Nanobody mutations against bacterial transaldolase

The starting design is a nanobody (VHH) that sits against two helical stretches of a bacterial transaldolase and the loops that follow them. All structures and binding effects here are inferred by computation, not observed.

Target: MKLIQDLAKAGVKQNVTALMTLEQVRDVTHALAHGPSAYISVFAGRIADTGCDPLSIMRDALTIMQPYAQLELIWASPRELLNVIQADEIGCHIITVTNDILKKLETIGKDLMEFSLETVKMFRSDAIAAGFELVISEEEAFV

Starting design: QVQLQESGGGLVQPGGSLRLSCAASGTTLRNNTLGWYRQAPGKERELVASIHDDDWTDYAESVEGRFTISRDNVKNTLYLQMNSLKPEDTAMYYCRDFGTQSWGQGTQVTVSS

Predicted complex (target, then binder):
């Protein structure tokens, strides 16, 4: 904490990363409160990997940080497209995304009945590509 | 429904004191980060003081040493004690609850001889 505070007083713009607890968010926020613009990165995906719901932690982190308009919260290590929607809903400033999540952006709002059907068709294609032949018992599947 | 109601503003001479209050209903102030903002005519609203859920307090440089933020969890009320007031402190003062993202309607403070 002292190093973060000393760098902030020296005018260094920081991204303080790998945070997972609200206590860490409070301490870093206090250290950055009078400094230049800075980012606080909370590893929401790592929190989720422990079975904890990161959404309440991310909401509370925003509350702690919000007096300081120069500070922005980063939702780091997202695991799924839903995390992008969640970050937007709570007003999180930034979310880091992987290429996999970027590819899924086009599926936002997709009709779930259509998606279910496409998934079934994909399973059939994957079985064929792996050399497994499916026998469809009647004349042809229509959708 | 969350409601914040400021009171305690008024006209005071330079060097005087005022105590602002912000009474809350529909929420508990105990566990939230809270703040006082002010907005002078023609200026942007600025953060003056904040108190966090762990009772850590922070102040704008322009008011440090003169203003004190506090809360009374029994009365569910946020306070701003303003001492050694200057004409530059003239503004509409607002309380804010960052947990609910609520604002009060404001109370006017005017420091004039």
């Amino acid at each position: 904490m002292k190093l973060i505070q000393d760098l902030a007083k020296a005018g260094v713009k920081q991204n303080v990363t790998a945070l997972m607890t609200l206590e860490q968010v409070r301490d870093v926020t206090h250290a950055l409160a009078h400094g230049p613009s800075a980012y606080i990165s909370v590893f929401a995906g790592r929190i989720a990997d422990t079975g904890c719901d990161p959404l309440s932690i991310m909401r509370d982190a925003l509350t702690i940080m919000q007096p300081y308009a120069q500070l922005e919260l980063i939702w780091a290590s997202p695991r799924e497209l839903l995390n992008v929607i969640q970050a937007d809903e709570i007003g999180c400033h930034i979310i880091t995304v992987t290429n996999d999540i970027l590819k899924k952006l086009e599926t936002i709002g997709k009709d779930l009945m259509e998606f279910s059907l496409e998934t079934v068709k994909m399973f059939r294609s994957d079985a064929i590509a792996a050399g497994f032949e499916l026998v469809i018992s009647e004349e042809e599947a229509f959708v | 429904q969350v409601q914040l109601q400021e009171s305690g503003g008024g006209l005071v001479q330079p060097g005087g004191s005022l105590r602002l209050s912000c009474a809350a209903s529909g929420t508990t102030l105990r566990n939230n980060t809270l703040g006082w903002y002010r907005q002078a005519p023609g200026k942007e609203r600025e953060l003056v003081a904040s108190i966090h859920d762990d009772d850590w307090t922070d102040y704008a440089e322009s008011v440090e040493g003169r203003f004190t933020i506090s809360r009374d969890n029994v009365k569910n009320t946020l306070y701003l004690q303003m001492n050694s007031l200057k004409p530059e402190d003239t503004a509409m003062y607002y309380c804010r609850d960052f947990g609910t993202q609520s604002w009060g309607q404001g109370t006017q403070v005017t420091v004039s001889s």

Numbering is sequential along each chain, not by an antibody scheme. In the binder's CDR2, Ser50 and His52 hydrogen-bond to target Tyr68, Asp53 forms a salt bridge with target Arg26, Trp56 rests on target His30, and Asp58 hydrogen-bonds to target His34. Binder Thr33 (CDR1), Leu47 (framework) and Phe98 (CDR3) gather around target Pro67. This design is the current lead at the outset, and all mutations are in the binder.

1. His52Tyr underperforms the starting design in silico. The CDR2 histidine both lies against target Tyr68 and hydrogen-bonds to it. Tyrosine offers a larger ring with a more distant polar group, but the mutant has no reliable pose to show what it contacts.

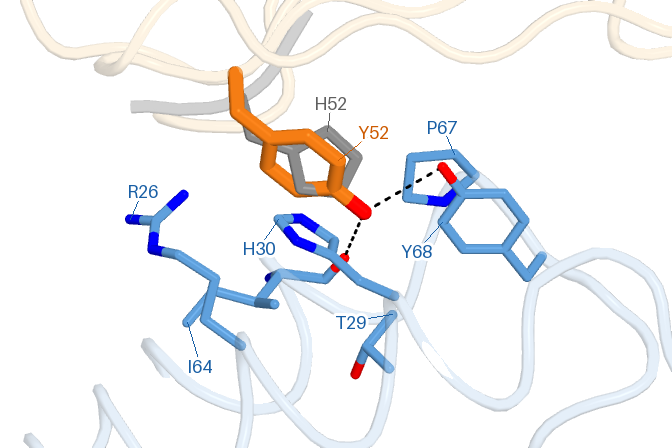
His52Tyr near target Arg26, His30, Ile64 and Tyr68, with the old side chain gray, the new one orange and target residues blue. Here and below, any dashes link polar atoms that lie close in one sampled model; the description keeps to bonds found in a majority of the models.

2. Thr33Asp + Phe98Leu underperforms the current lead in silico. Both original residues touch target Thr63 and Pro67, and Phe98 also reaches Gln66. The mutant's placement is uncertain; either the added charge or the lost ring could be responsible.

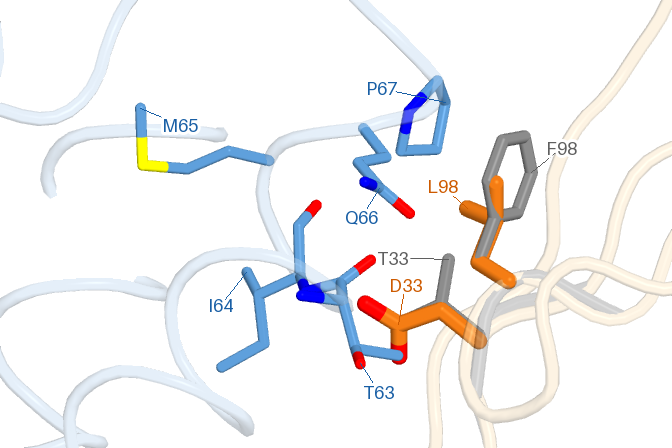
Thr33Asp + Phe98Leu, overlaid on the earlier pose, beside target Thr63 through Pro67.

3. With Trp56Thr, the design underperforms in silico. The CDR2 tryptophan lays a broad ring against target His30. Threonine is probably too small to replace that surface, though its own contacts are unresolved.

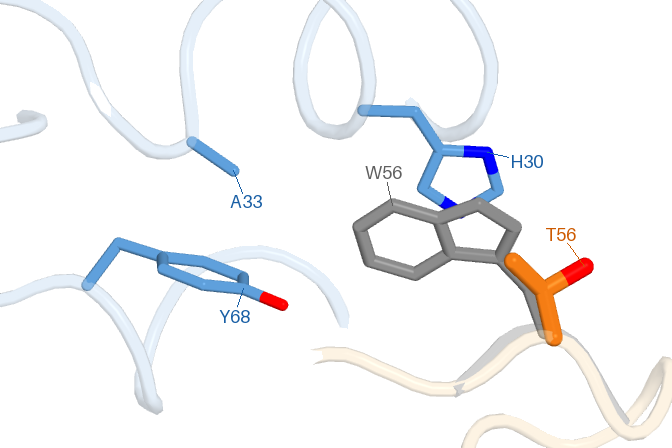
Trp56Thr, overlaid on the earlier pose, near target His30, Ala33 and Tyr68.

4. His52Phe underperforms in silico. Phenylalanine keeps a ring but cannot make histidine's hydrogen bond to target Tyr68. The missing polar group may matter, although there is no dependable model to confirm it.

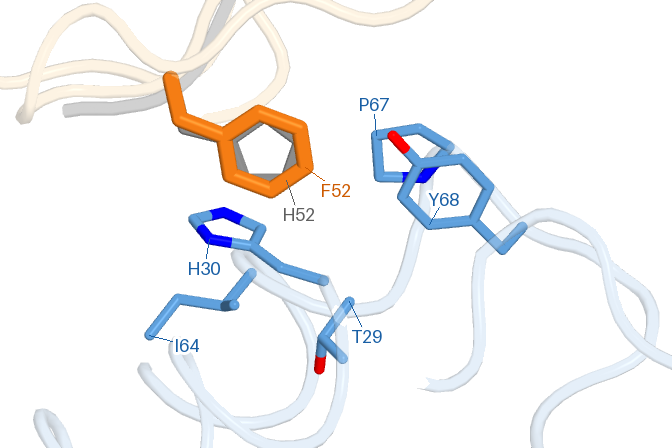
His52Phe near target His30, Ile64 and Tyr68.

5. The Asp54Pro mutant underperforms in silico. This CDR2 aspartate only grazes target Arg26 and His30, so lost contacts explain little. Proline removes a charge and may strain the loop, but no clear binding geometry emerges.

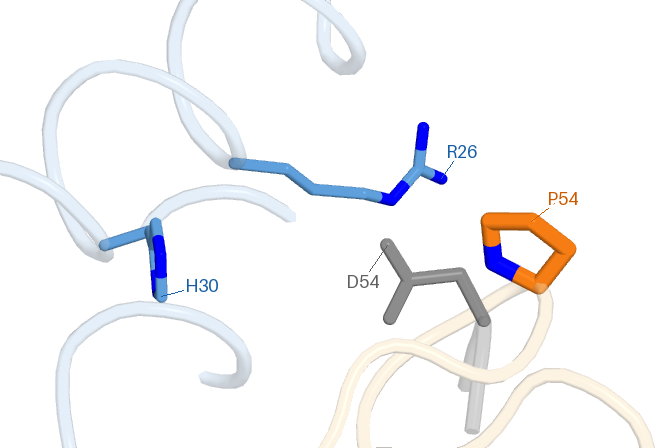
Asp54Pro near target Arg26 and His30.

6. Asp58Asn underperforms the current lead in silico. The aspartate hydrogen-bonds to target His34 and lies against both His34 and Tyr68. The mutant cannot be placed reliably, but asparagine's similar shape suggests that charge matters.

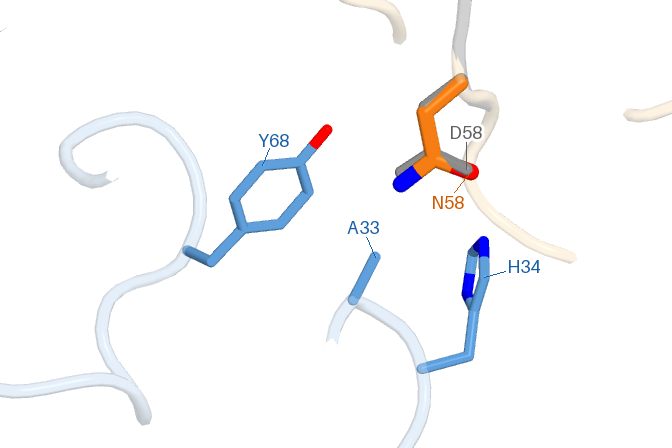
Asp58Asn, overlaid on the earlier pose, near target Ala33, His34 and Tyr68.

7. Asp53Tyr gives a design that underperforms in silico. A bulky neutral ring replaces the carboxylate paired with target Arg26. Without a trustworthy pose, the cost of added bulk cannot be separated from that of the lost salt bridge.

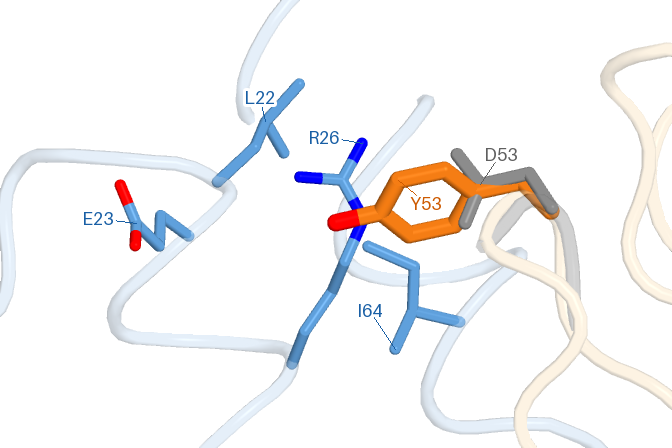
Asp53Tyr, overlaid on the earlier pose, near target Leu22, Glu23, Arg26 and Ile64.

8. Thr33Tyr underperforms in silico. The small threonine fits against target Thr63 and Pro67. Tyrosine may be too large for that space, though where it settles is uncertain.

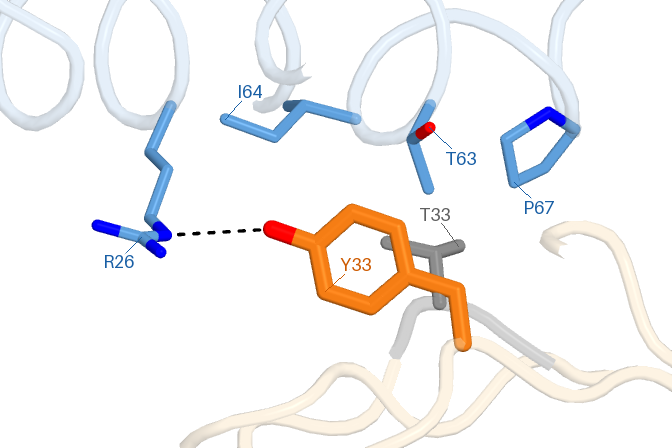
Thr33Tyr near target Arg26, Thr63, Ile64 and Pro67.

9. With Ser50Gln, the nanobody underperforms in silico. Serine touches target Pro67 and hydrogen-bonds to Tyr68. The longer glutamine plausibly overshoots this close partner, but its contacts cannot be assigned.

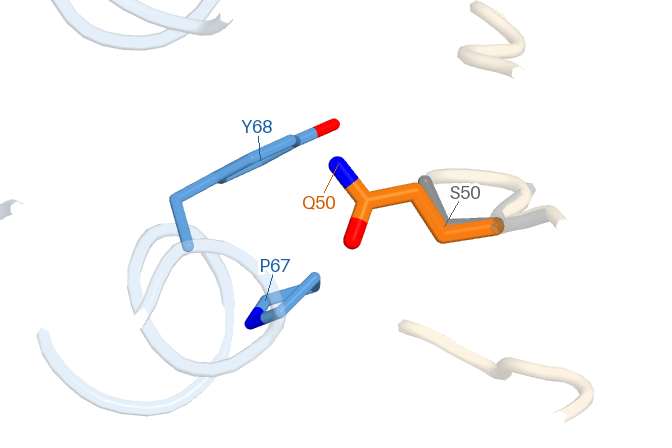
Ser50Gln, overlaid on the earlier pose, near target Pro67 and Tyr68.

10. Phe98Tyr underperforms in silico. The CDR3 phenylalanine covers target Thr63, Gln66 and Pro67. An added hydroxyl could be costly to bury there, although the mutant yields no convincing pose to check.

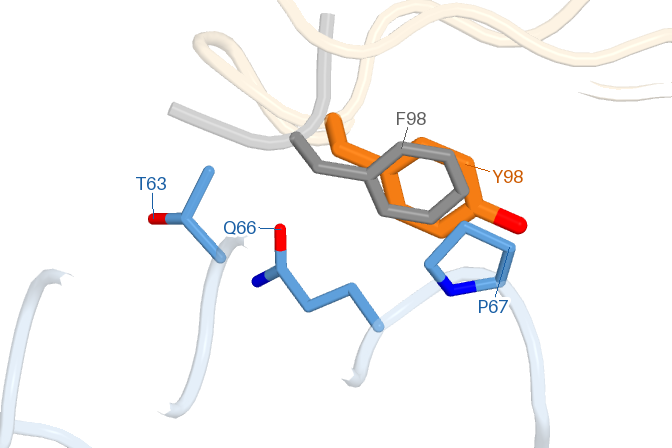
Phe98Tyr near target Thr63, Gln66 and Pro67.

11. Gly99Asn + Gln101Lys outperforms the starting design in silico and becomes the current lead. In CDR3, Asn99 now rests on target Thr63, which glycine hardly reached, while binder Thr33 loses its contact with that residue. Gln101 only brushed target Gln66, and Lys101 has no stable partner. The new packing is a plausible source of the gain, but neither mutation is tested alone.

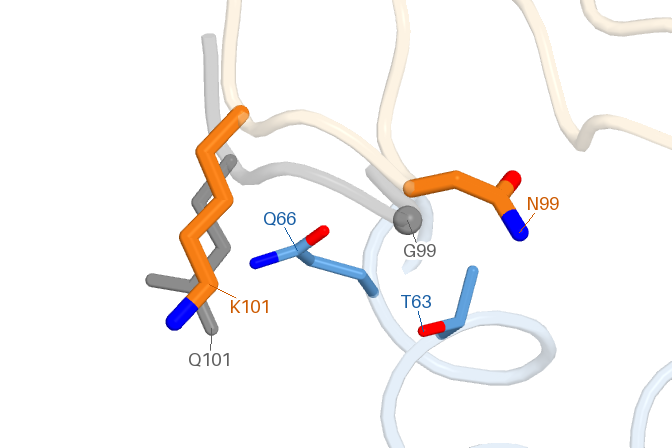
Gly99Asn + Gln101Lys near target Thr63 and Gln66.

12. Asp54Phe underperforms the current lead in silico. In that lead, binder Asp54 lies against target Arg26. An acid probably suits this positive neighbour better than a hydrophobic ring does, though the mutant's geometry is unresolved.

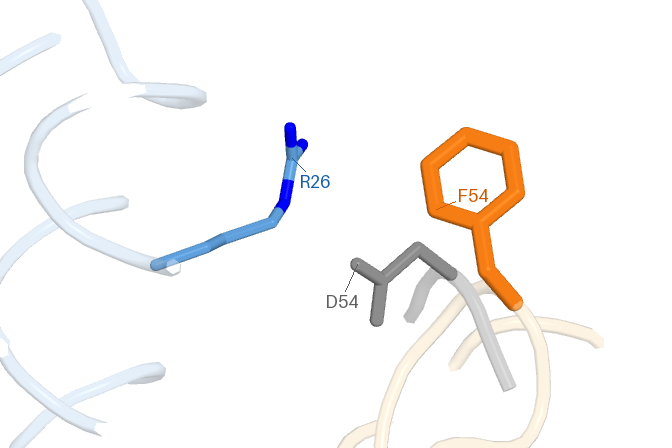
Asp54Phe near target Arg26.

13. Thr33Val outperforms the current lead in silico and is carried forward. Threonine touched only target Pro67, whereas valine reaches both Thr63 and Pro67. Swapping a hydroxyl for a methyl preserves the small branched shape and likely suits these residues' nonpolar surfaces. Elsewhere, binder Trp56 gives up a contact it had with target Tyr68.

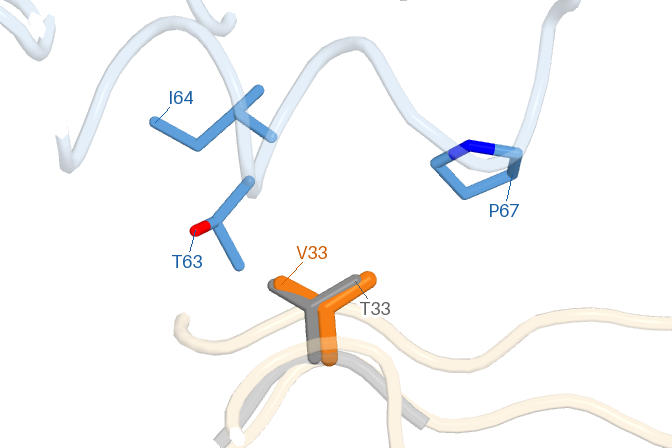
Thr33Val near target Thr63, Ile64 and Pro67.

14. His52Tyr, now made alongside Val33, Asn99 and Lys101, outperforms in silico and joins the current lead. Histidine engaged only target Tyr68; tyrosine spans His30, Ile64 and Tyr68, and hydrogen-bonds to the Ile64 backbone instead. Binder Leu47 gains contact with target Tyr68, binder Asp54 trades packing for a salt bridge with target Arg26, and binder Val33 loses target Pro67. The same mutation underperformed in mutant 1, so its benefit appears to depend on the intervening changes, perhaps through how they seat the nanobody.

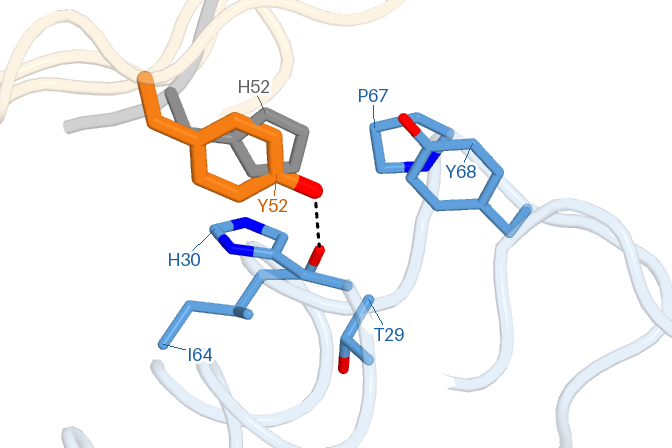
His52Tyr near target Thr29, His30, Ile64, Pro67 and Tyr68.

15. Asp58Asn, made in this new lead, underperforms by a wide margin in silico. Asparagine keeps the aspartate's hydrogen bonds and packing with target His34 and Tyr68, so local contacts do not explain the drop. The salt bridge from binder Asp54 to target Arg26 disappears, however. That loss, or the missing charge at position 58, may weaken predicted binding.

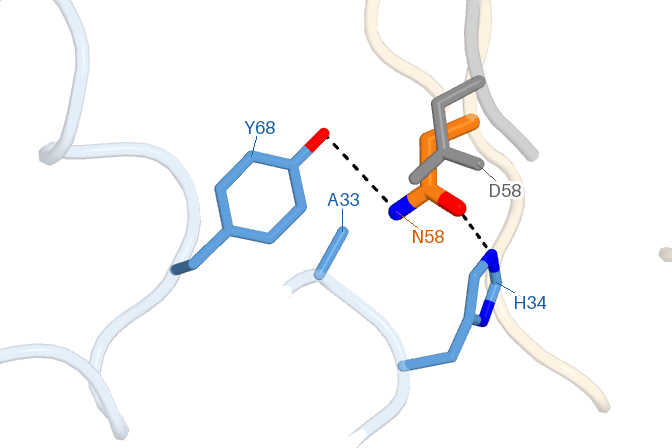
Asp58Asn near target Ala33, His34 and Tyr68.

16. Asp53Ala performs about level with the current lead in silico and is not kept. The salt bridge to target Arg26 goes and alanine finds no lasting partner, while binder Val33 regains target Pro67. The bridge seems dispensable here, perhaps because binder Asp54 can serve the same arginine.

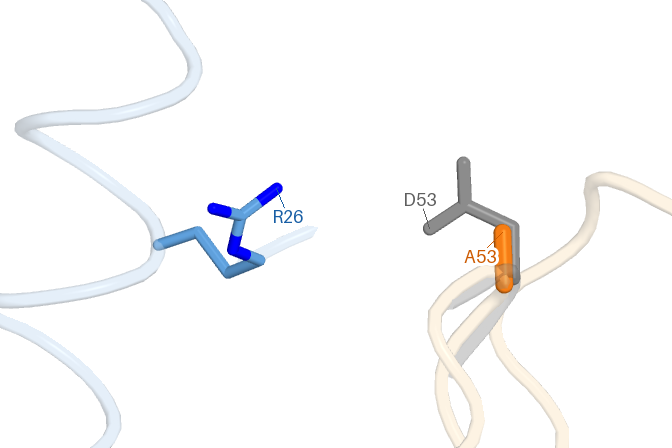
Asp53Ala near target Arg26.

17. Asp58Ser + Asn99Thr underperforms heavily in silico. Serine still hydrogen-bonds to target His34 and Tyr68 but no longer fits snugly against them, and Thr99 only skims target Thr63, where asparagine made firm contact. Packing thins at two sites and a charge is lost, so neither mutation can be singled out.

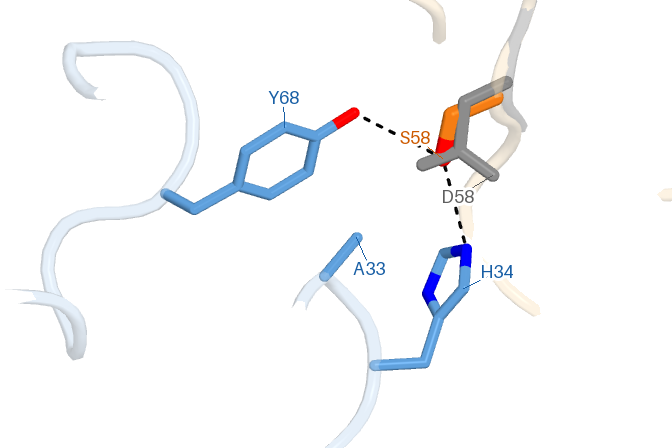
Asp58Ser near target Ala33, His34 and Tyr68.

18. With Asp58Tyr + Tyr59Gln, the design underperforms in silico. Tyr58 lies against target Ala33, His34 and Tyr68 but makes neither of the aspartate's hydrogen bonds. Neighbouring CDR2 position 59 scarcely reaches target His34 before or after. Wider packing apparently cannot replace the carboxylate, although Tyr59Gln may share the cost.

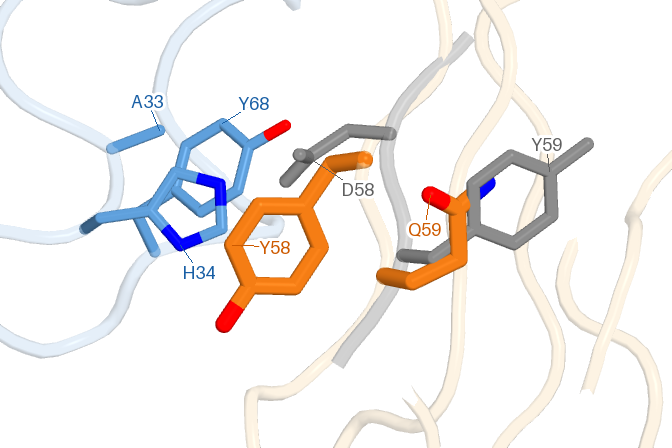
Asp58Tyr + Tyr59Gln near target Ala33, His34 and Tyr68.

The best design is mutant 14, which carries Thr33Val + His52Tyr + Gly99Asn + Gln101Lys. It far outperforms the starting design in silico, and its interface is predicted with moderate confidence.

Final design: QVQLQESGGGLVQPGGSLRLSCAASGTTLRNNVLGWYRQAPGKERELVASIYDDDWTDYAESVEGRFTISRDNVKNTLYLQMNSLKPEDTAMYYCRDFNTKSWGQGTQVTVSS

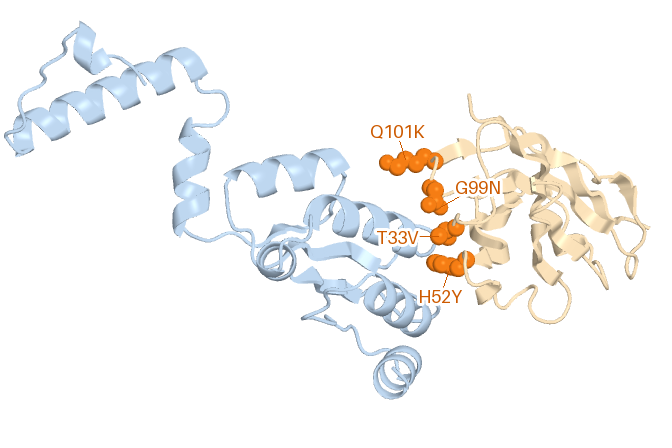
The final complex, with the target pale blue, the binder pale orange and side chains that differ from the start as orange spheres.

The predictions favor a binder whose CDR2 surrounds target Tyr68. The clearest preference is for aspartate at binder position 58, hydrogen-bonded to target His34 and Tyr68; every mutant replacing it underperforms. A short serine suits position 50, and a large aromatic at 56 covers target His30. Tyrosine at 52 links both helical stretches, but is favored only with the CDR1 and CDR3 changes present. Binder Asp53 and Asp54 face target Arg26, though Asp53 can give way to alanine at little predicted cost.

Along target Thr63, Gln66 and Pro67, the predictions favor close packing from the binder: a small nonpolar valine at 33, phenylalanine at 98 and asparagine at 99, the last introduced together with Lys101. Framework Leu47 contributes contacts but is untested. They argue against neutralizing position 58, shrinking 56, lengthening 50, adding a hydroxyl at 98, placing proline at 54, or putting bulky rings at 33, 53 or 54.